The binder covered a patch of the Enterobacter tail assembly chaperone where short strands and neighbouring helices present aromatic and aliphatic side chains, bordered by a serine-containing loop and a few charged residues. All structures and effects on binding described here came from computation rather than experiment.

Target sequence: MIMGTAYVWSPSSSGFYPESEKERLKEIGAWPSDGVEVTEEEYEALFQVPPGKYIDTVDGRPGWVSAPTPPNSELLAKAISDLSAVYKSDINELNTAYLAAIVNDGPTEATKQLAVRNQITARKAKYATDIQEAKSRYPV

Starting nanobody (VHH) sequence: QVQLQESGGGLVQAGGSLRLSCAASGSISGFLFLTWYRQAPGKQREWVATMDRDGNTYYASSVEGRFTLSRDNAKNTVYLQMNSLKPEDTAVYYCNLNDRRGSYWGQGTQVTVSS

Predicted starting complex, target first:
Amino acid sequence: MIMGTAYVWSPSSSGFYPESEKERLKEIGAWPSDGVEVTEEEYEALFQVPPGKYIDTVDGRPGWVSAPTPPNSELLAKAISDLSAVYKSDINELNTAYLAAIVNDGPTEATKQLAVRNQITARKAKYATDIQEAKSRYPV
Amino acid sequence: QVQLQESGGGLVQAGGSLRLSCAASGSISGFLFLTWYRQAPGKQREWVATMDRDGNTYYASSVEGRFTLSRDNAKNTVYLQMNSLKPEDTAVYYCNLNDRRGSYWGQGTQVTVSS
């Protein structure tokens, strides 16, 4: 049983506005002039969004729109940024461990220094591999 | 692709407060709207609060005056401050982010309010 309009959808702002807030929103100039009426049942159904879609305007009403795939240039930039952040953090930790191995006075000092140096070398090699892998995944 | 994670739930006595967070793995500056829902066992999911892309907020009548939305774009997080909690506020709380990249849900955070 629909008891009346519960919301309006504004195609221009891509948003729902509840009727219960109408007078307050009008007073501050935020009530949409292009609102289309939406029942509570329609509102609830719209939020059961299928995979790969989002809510936006379809033929003047709220509906499900397919989300675009981001371009490879954006995906690659994000992947490189993430890899660089982890690499920087890992290298900072290894540099700290190397400093600790230098100042640790004892018979295993040289072995500890070599172990950390080898870890740094390996981490740099992995970073180079990870970057190439990202470029292969998102060709530009 | 954006991932959402709710946090801040827990057990609290009636009259108490909790602040829920909805943290996104990417920028939230371009969302169309962000909505909090809640679901108690055996009940349908209930709308709680919405923030539109201009930062206007509005609330279900059951929580109006007690709950407040805010956001921190630097942390890619929206907060739901819940004050004067009642046993009927007990539920799993979910956030939904709707933007042109897609519609995203978190896995939910449990809020339990004891009398």

Numbering is sequential along each chain and follows no antibody scheme. Each candidate was compared with the parent sequence, the best design up to that point, and all swaps were in the binder.

The first candidate had tryptophan in place of Phe33 in CDR1 and isoleucine in place of Ser103 in CDR3, and predicted affinity rose. Trp33 kept the contacts with target Trp9, Phe16, Phe47 and Ile55 and added Gly15. Ser103 had touched target Val49 and Tyr54 and made a backbone hydrogen bond with target Lys53, whereas Ile103 lay against Phe47, Val49 and Ile55. Both swaps plausibly buried more nonpolar surface, and they were carried forward together.

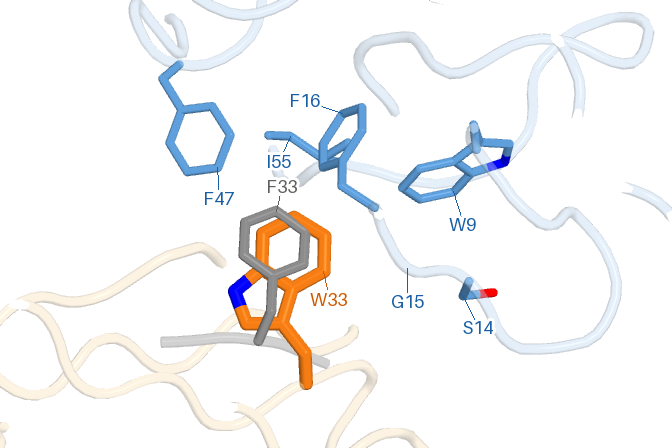
Tryptophan (orange) in place of Phe33 (gray), with target Trp9, Gly15, Phe16, Phe47 and Ile55 in blue. Only one of the repeated predictions is pictured each time, with dashes for its possible hydrogen bonds; some don't hold up in repeat predictions, and the text doesn't count them.

With phenylalanine in place of Leu32 (CDR1), phenylalanine in place of Asp52 (CDR2) and tryptophan in place of Asn98 (CDR3), predicted affinity fell sharply. No reliable complex emerged. In the parent sequence, Leu32 touched target Tyr54, while Asp52 and Asn98 hydrogen-bonded to target Tyr17 and the Ile55 backbone, respectively. Lost bonds or added bulk could have been responsible.

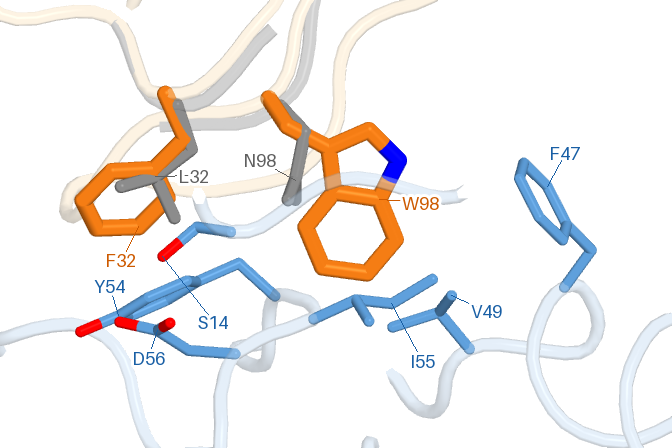
Tryptophan in place of Asn98 and phenylalanine in place of Leu32, laid onto the parent pose near target Tyr54 and Ile55.

Methionine in place of Leu32 lowered predicted affinity. It left target Tyr54 and only grazed Ser14 and Asp56, while the adjacent binder Trp33 lost contact with target Trp9, Phe16 and Ile55. A flexible, unbranched side chain may have supported CDR1 less well.

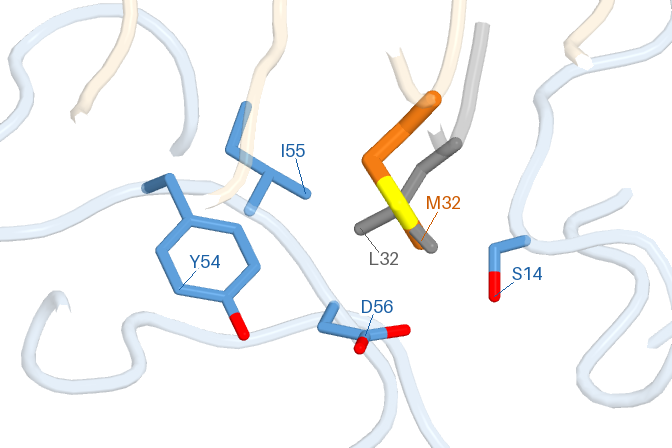
Methionine in place of Leu32, with target Ser14, Tyr54 and Asp56.

A CDR2 candidate combined serine in place of Asp52, leucine in place of Arg53 and tryptophan in place of Tyr58. Its predicted affinity fell steeply, and its position on the target was uncertain. The original residues had hydrogen-bonded to target Tyr17, Ser14 and the Phe16 backbone, respectively, so the loop may have lost too much polar anchoring at once.

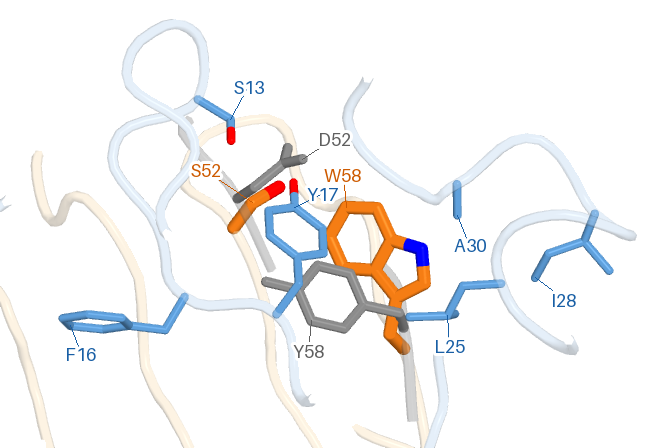
Tryptophan in place of Tyr58 and serine in place of Asp52, with target Phe16, Tyr17 and Leu25.

Asparagine in place of Arg100, in CDR3, brought a fall in predicted affinity. Both side chains rested on target Tyr54, and binder Arg53 even gained a hydrogen bond to the target Ser12 backbone, so the contacts did not explain the result.

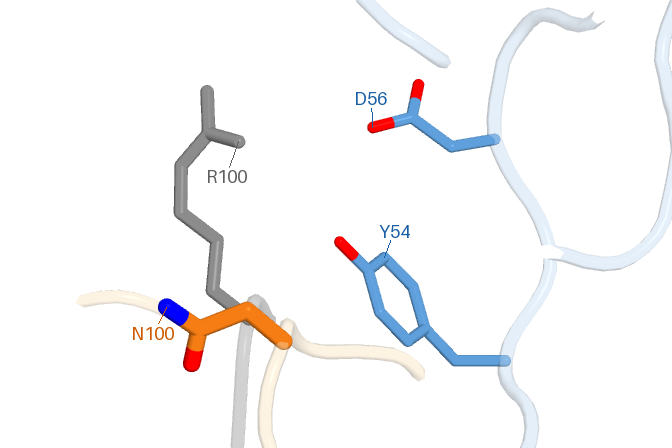
Asparagine in place of Arg100, with target Tyr54 and Asp56.

When tryptophan stood in place of Arg100, predicted affinity fell a long way. The binder could not be placed reliably. The rigid indole may have been hard to accommodate where the flexible arginine had met target Tyr54.

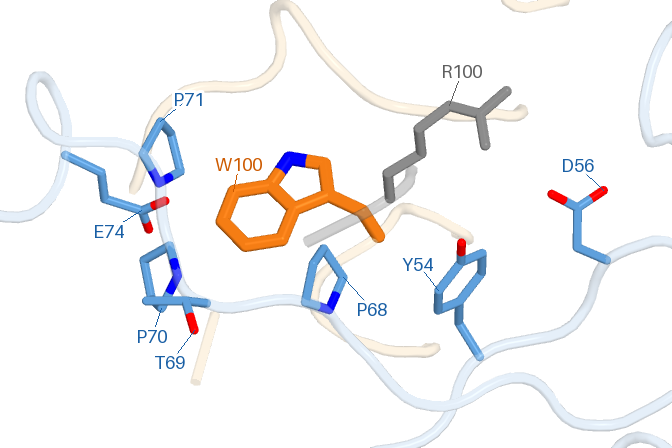
Tryptophan in place of Arg100, with target Tyr54, Asp56 and Pro68.

Methionine in place of Leu32 was then paired with leucine in place of Asn96 (CDR3), giving a large fall in predicted affinity and no dependable pose. Asn96 had only brushed target Phe47. Because the methionine alone had cost less, Leu96 probably added to the loss.

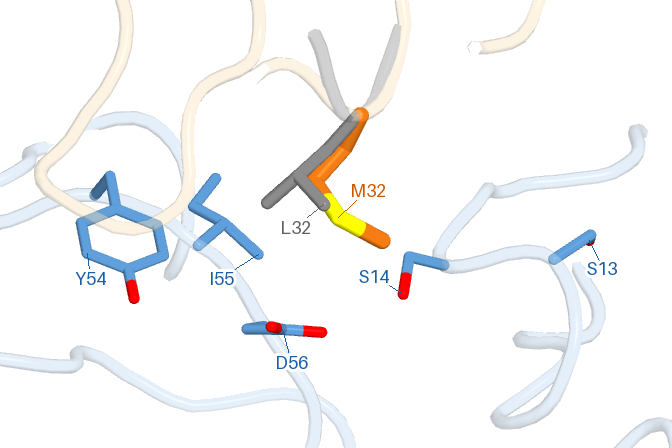
Methionine in place of Leu32, superimposed on the parent pose near target Ser14 and Tyr54.

Leucine in place of Tyr58 raised predicted affinity and entered the parent sequence. It kept the contact with target Tyr17 but gave up the tyrosine's contact with Leu25 and its hydrogen bond to the Phe16 backbone. These losses did not account for a gain, although a smaller nonpolar side chain may have fitted more easily beside the Tyr17 ring.

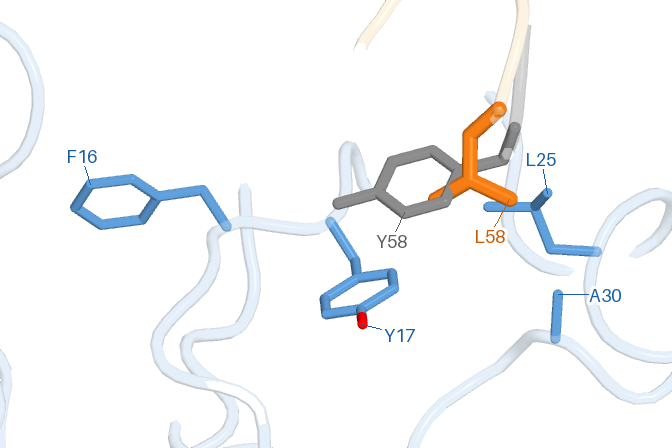
Leucine in place of Tyr58, with target Phe16, Tyr17 and Leu25.

For isoleucine in place of Asn96 together with leucine in place of Asn98, the fall in predicted affinity was large. The complex was poorly defined. Leucine is close to asparagine in size but cannot make a side-chain hydrogen bond to the target Ile55 backbone, a possible cause that could not be separated from the swap at 96.

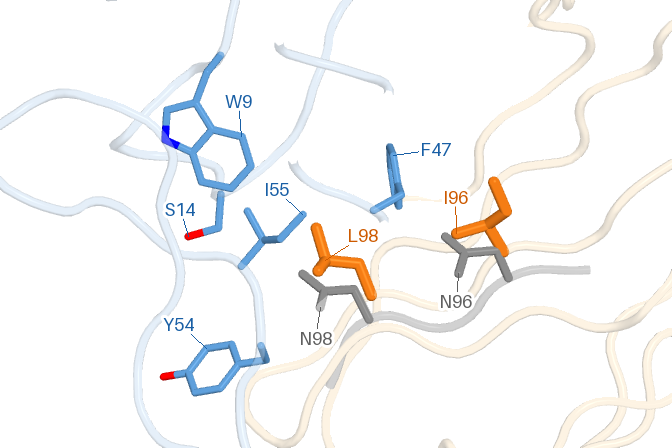
Leucine in place of Asn98 and isoleucine in place of Asn96, with target Phe47 and Ile55.

Tryptophan in place of Asn98, now alone, sharply lowered predicted affinity. Again there was no trustworthy pose. Asn98 had both packed against target Ile55 and bonded to its backbone, suggesting a site suited to a small amide rather than a large ring.

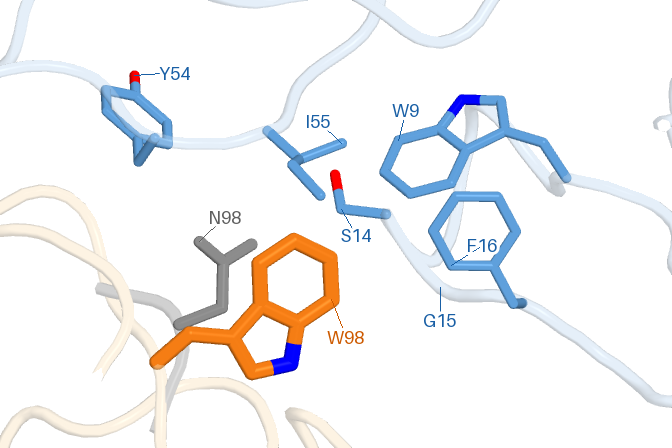
Tryptophan in place of Asn98, with target Trp9, Tyr54 and Ile55.

Glutamate in place of Arg100 left predicted affinity about the same and was not retained. The contact with target Tyr54 survived the charge reversal, so it probably depended more on the side chain's methylene groups than on its charge. The shorter asparagine had offered less of that surface.

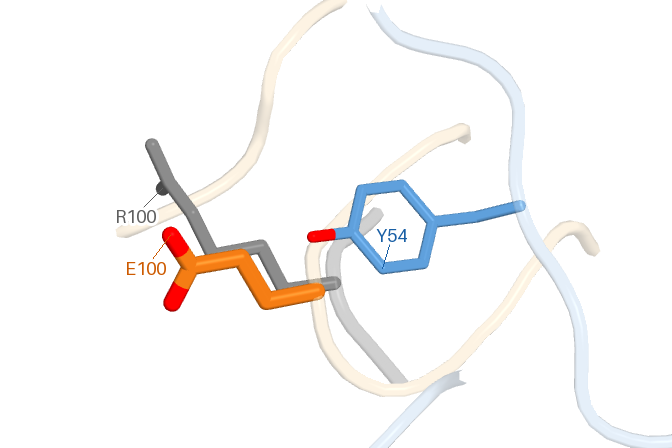
Glutamate in place of Arg100, beside target Tyr54.

The next candidate carried methionine in place of Leu34 (CDR1), lysine in place of Arg53 (CDR2) and alanine in place of Arg101 (CDR3). Predicted affinity rose, and all three were kept. Arg53 had by then only skimmed target Ser13 and Ser14, whereas the lysine packed against both and hydrogen-bonded to the Ser12 backbone. Before and after, position 34 lacked a steady target contact and position 101 just reached target Ala67. The lysine offered the clearest explanation, but it was not tested alone.

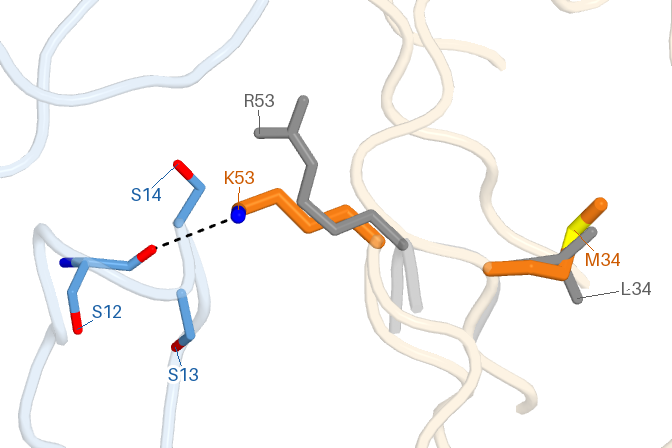
Lysine in place of Arg53 and methionine in place of Leu34, with target Ser12, Ser13 and Ser14.

With glutamate in place of Asp99 and valine in place of Ile103, both in CDR3, predicted affinity held roughly steady, and the parent sequence was unchanged. Either acid at 99 made only glancing contact with target Tyr54. Val103 stayed on target Val49 and Ile55 and exchanged Phe47 for Tyr54, perhaps an even trade between aromatic partners.

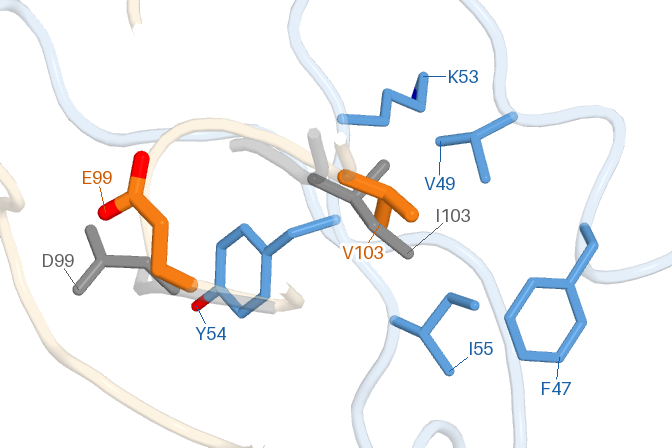
Valine in place of Ile103 and glutamate in place of Asp99, with target Phe47, Val49, Tyr54 and Ile55.

Asparagine in place of Leu32, aspartate in place of Asn98 and glutamate in place of Asp99 together produced a steep fall in predicted affinity. No convincing complex was obtained. Position 32 became polar beside target Tyr54, and aspartate lacks the amide hydrogens that Asn98 could offer the target Ile55 backbone. Either change might have contributed.

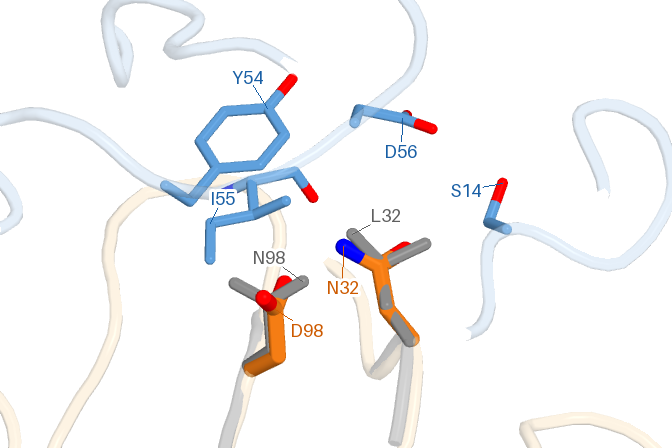
Aspartate in place of Asn98 and asparagine in place of Leu32, laid onto the parent pose near target Tyr54 and Ile55.

With isoleucine in place of Leu32 and valine in place of Ile103, predicted affinity rose, and the pair joined the parent sequence. Ile32 remained on target Tyr54, Val103 again traded target Phe47 for Tyr54, and binder Lys53 gained a hydrogen bond to target Ser14. The two β-branched side chains may have fitted well around the same tyrosine, although neither swap was isolated.

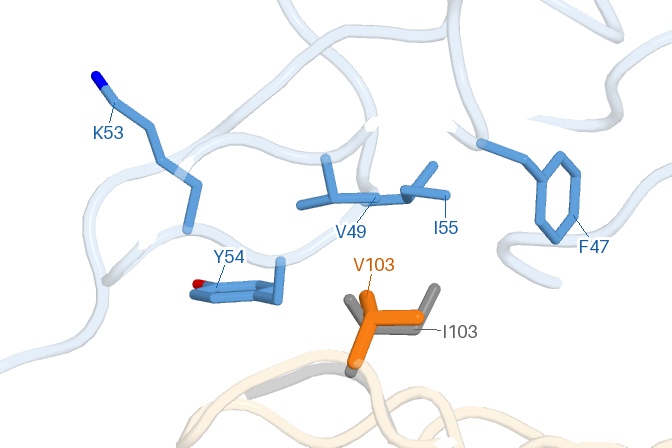
Valine in place of Ile103, with target Phe47, Val49, Tyr54 and Ile55.

Tyrosine in place of Leu58, combined with tyrosine in place of Asn96, lowered predicted affinity greatly. Position 58 moved from target Tyr17 to Ala30. Tyr96 pressed against target Phe47, but binder Trp33 lost target Trp9, Ser14 and Ile55, suggesting that the added bulk had shifted the binder.

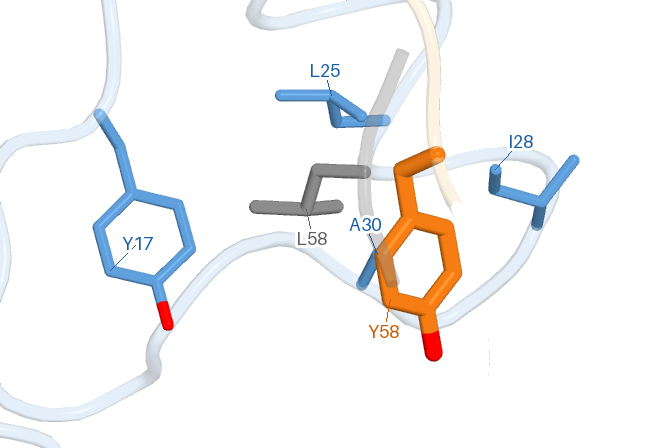
Tyrosine in place of Leu58, with target Tyr17, Leu25 and Ala30.

A candidate with arginine in place of Trp33 and asparagine in place of Lys53 showed a fall in predicted affinity. Arg33 hydrogen-bonded to the backbone of target Ser13 and Ser14 and still touched Gly15, but no longer reached Trp9, Phe16, Phe47 or Ile55. Asn53 made no lasting contact. The new bonds apparently did not repay the loss of nonpolar packing and of the lysine's reach.

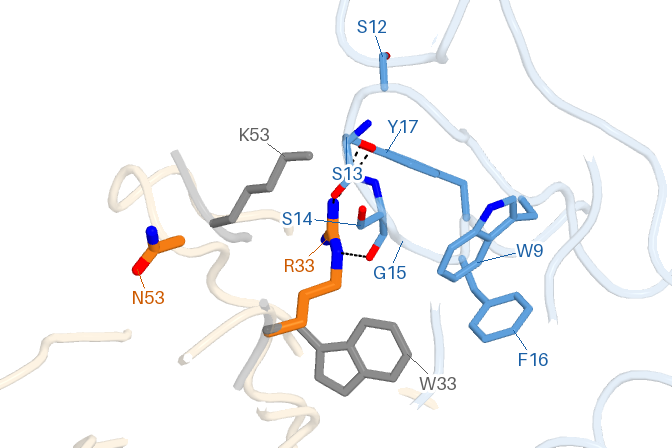
Arginine in place of Trp33 and asparagine in place of Lys53, with target Trp9, Ser13, Ser14 and Phe16.

When tyrosine in place of Asn96 accompanied leucine in place of Arg100, predicted affinity fell sharply. Leu100 stayed on target Tyr54, Tyr96 met target Phe47, and the framework gained contacts, including a salt bridge from binder Arg45 to target Glu44. However, Trp33 again lost target Trp9, Ser14 and Ile55. That both Tyr96 candidates shared this loss pointed to crowding at 96, without proving it.

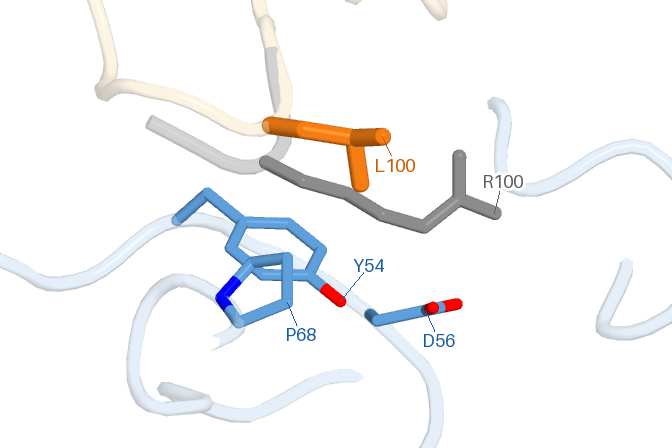
Leucine in place of Arg100, with target Tyr54, Asp56 and Pro68.

The best design overall differed from the start by Ile32, Trp33, Met34, Lys53, Leu58, Ala101 and Val103. Its predicted affinity was far higher, and its interface was modelled with confidence.

Final sequence: QVQLQESGGGLVQAGGSLRLSCAASGSISGFIWMTWYRQAPGKQREWVATMDKDGNTLYASSVEGRFTLSRDNAKNTVYLQMNSLKPEDTAVYYCNLNDRAGVYWGQGTQVTVSS

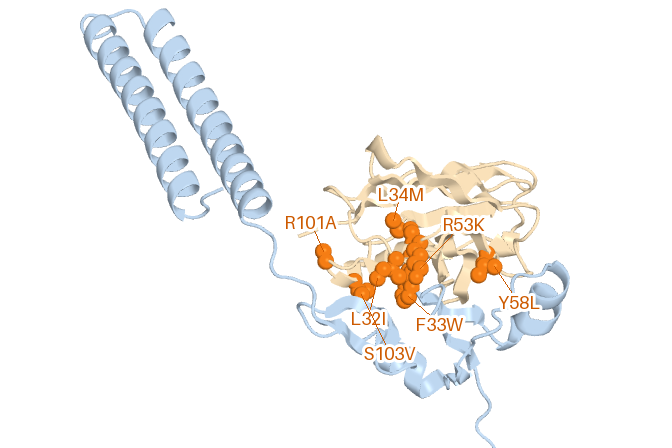
The whole final complex, with the target pale blue, the binder pale orange and side chains that differ from the start as orange spheres.

Taken together, the predictions favored a large aromatic residue at binder position 33, spanning target Trp9, Phe16, Phe47 and Ile55. They favored branched aliphatic residues around it: position 32 against target Tyr54, 103 against Val49, Tyr54 and Ile55, and 58 against Tyr17. The preferred polar anchors were binder Asn98 on the target Ile55 backbone and binder Lys53 along target Ser12 to Ser14. The unchanged framework also took part, with Trp105 on target Phe47 and Glu64 paired with target Arg24. Position 100 accepted a long, flexible side chain of either charge.

The predictions argued against methionine at 32, asparagine or tryptophan at 100, and combinations that pulled Trp33 away from its nonpolar partners. Every candidate that replaced Asp52, Asn96 or Asn98 had much lower predicted affinity, although only Asn98 was tested alone, so the computed results favored keeping these small polar residues even beside a largely hydrophobic surface.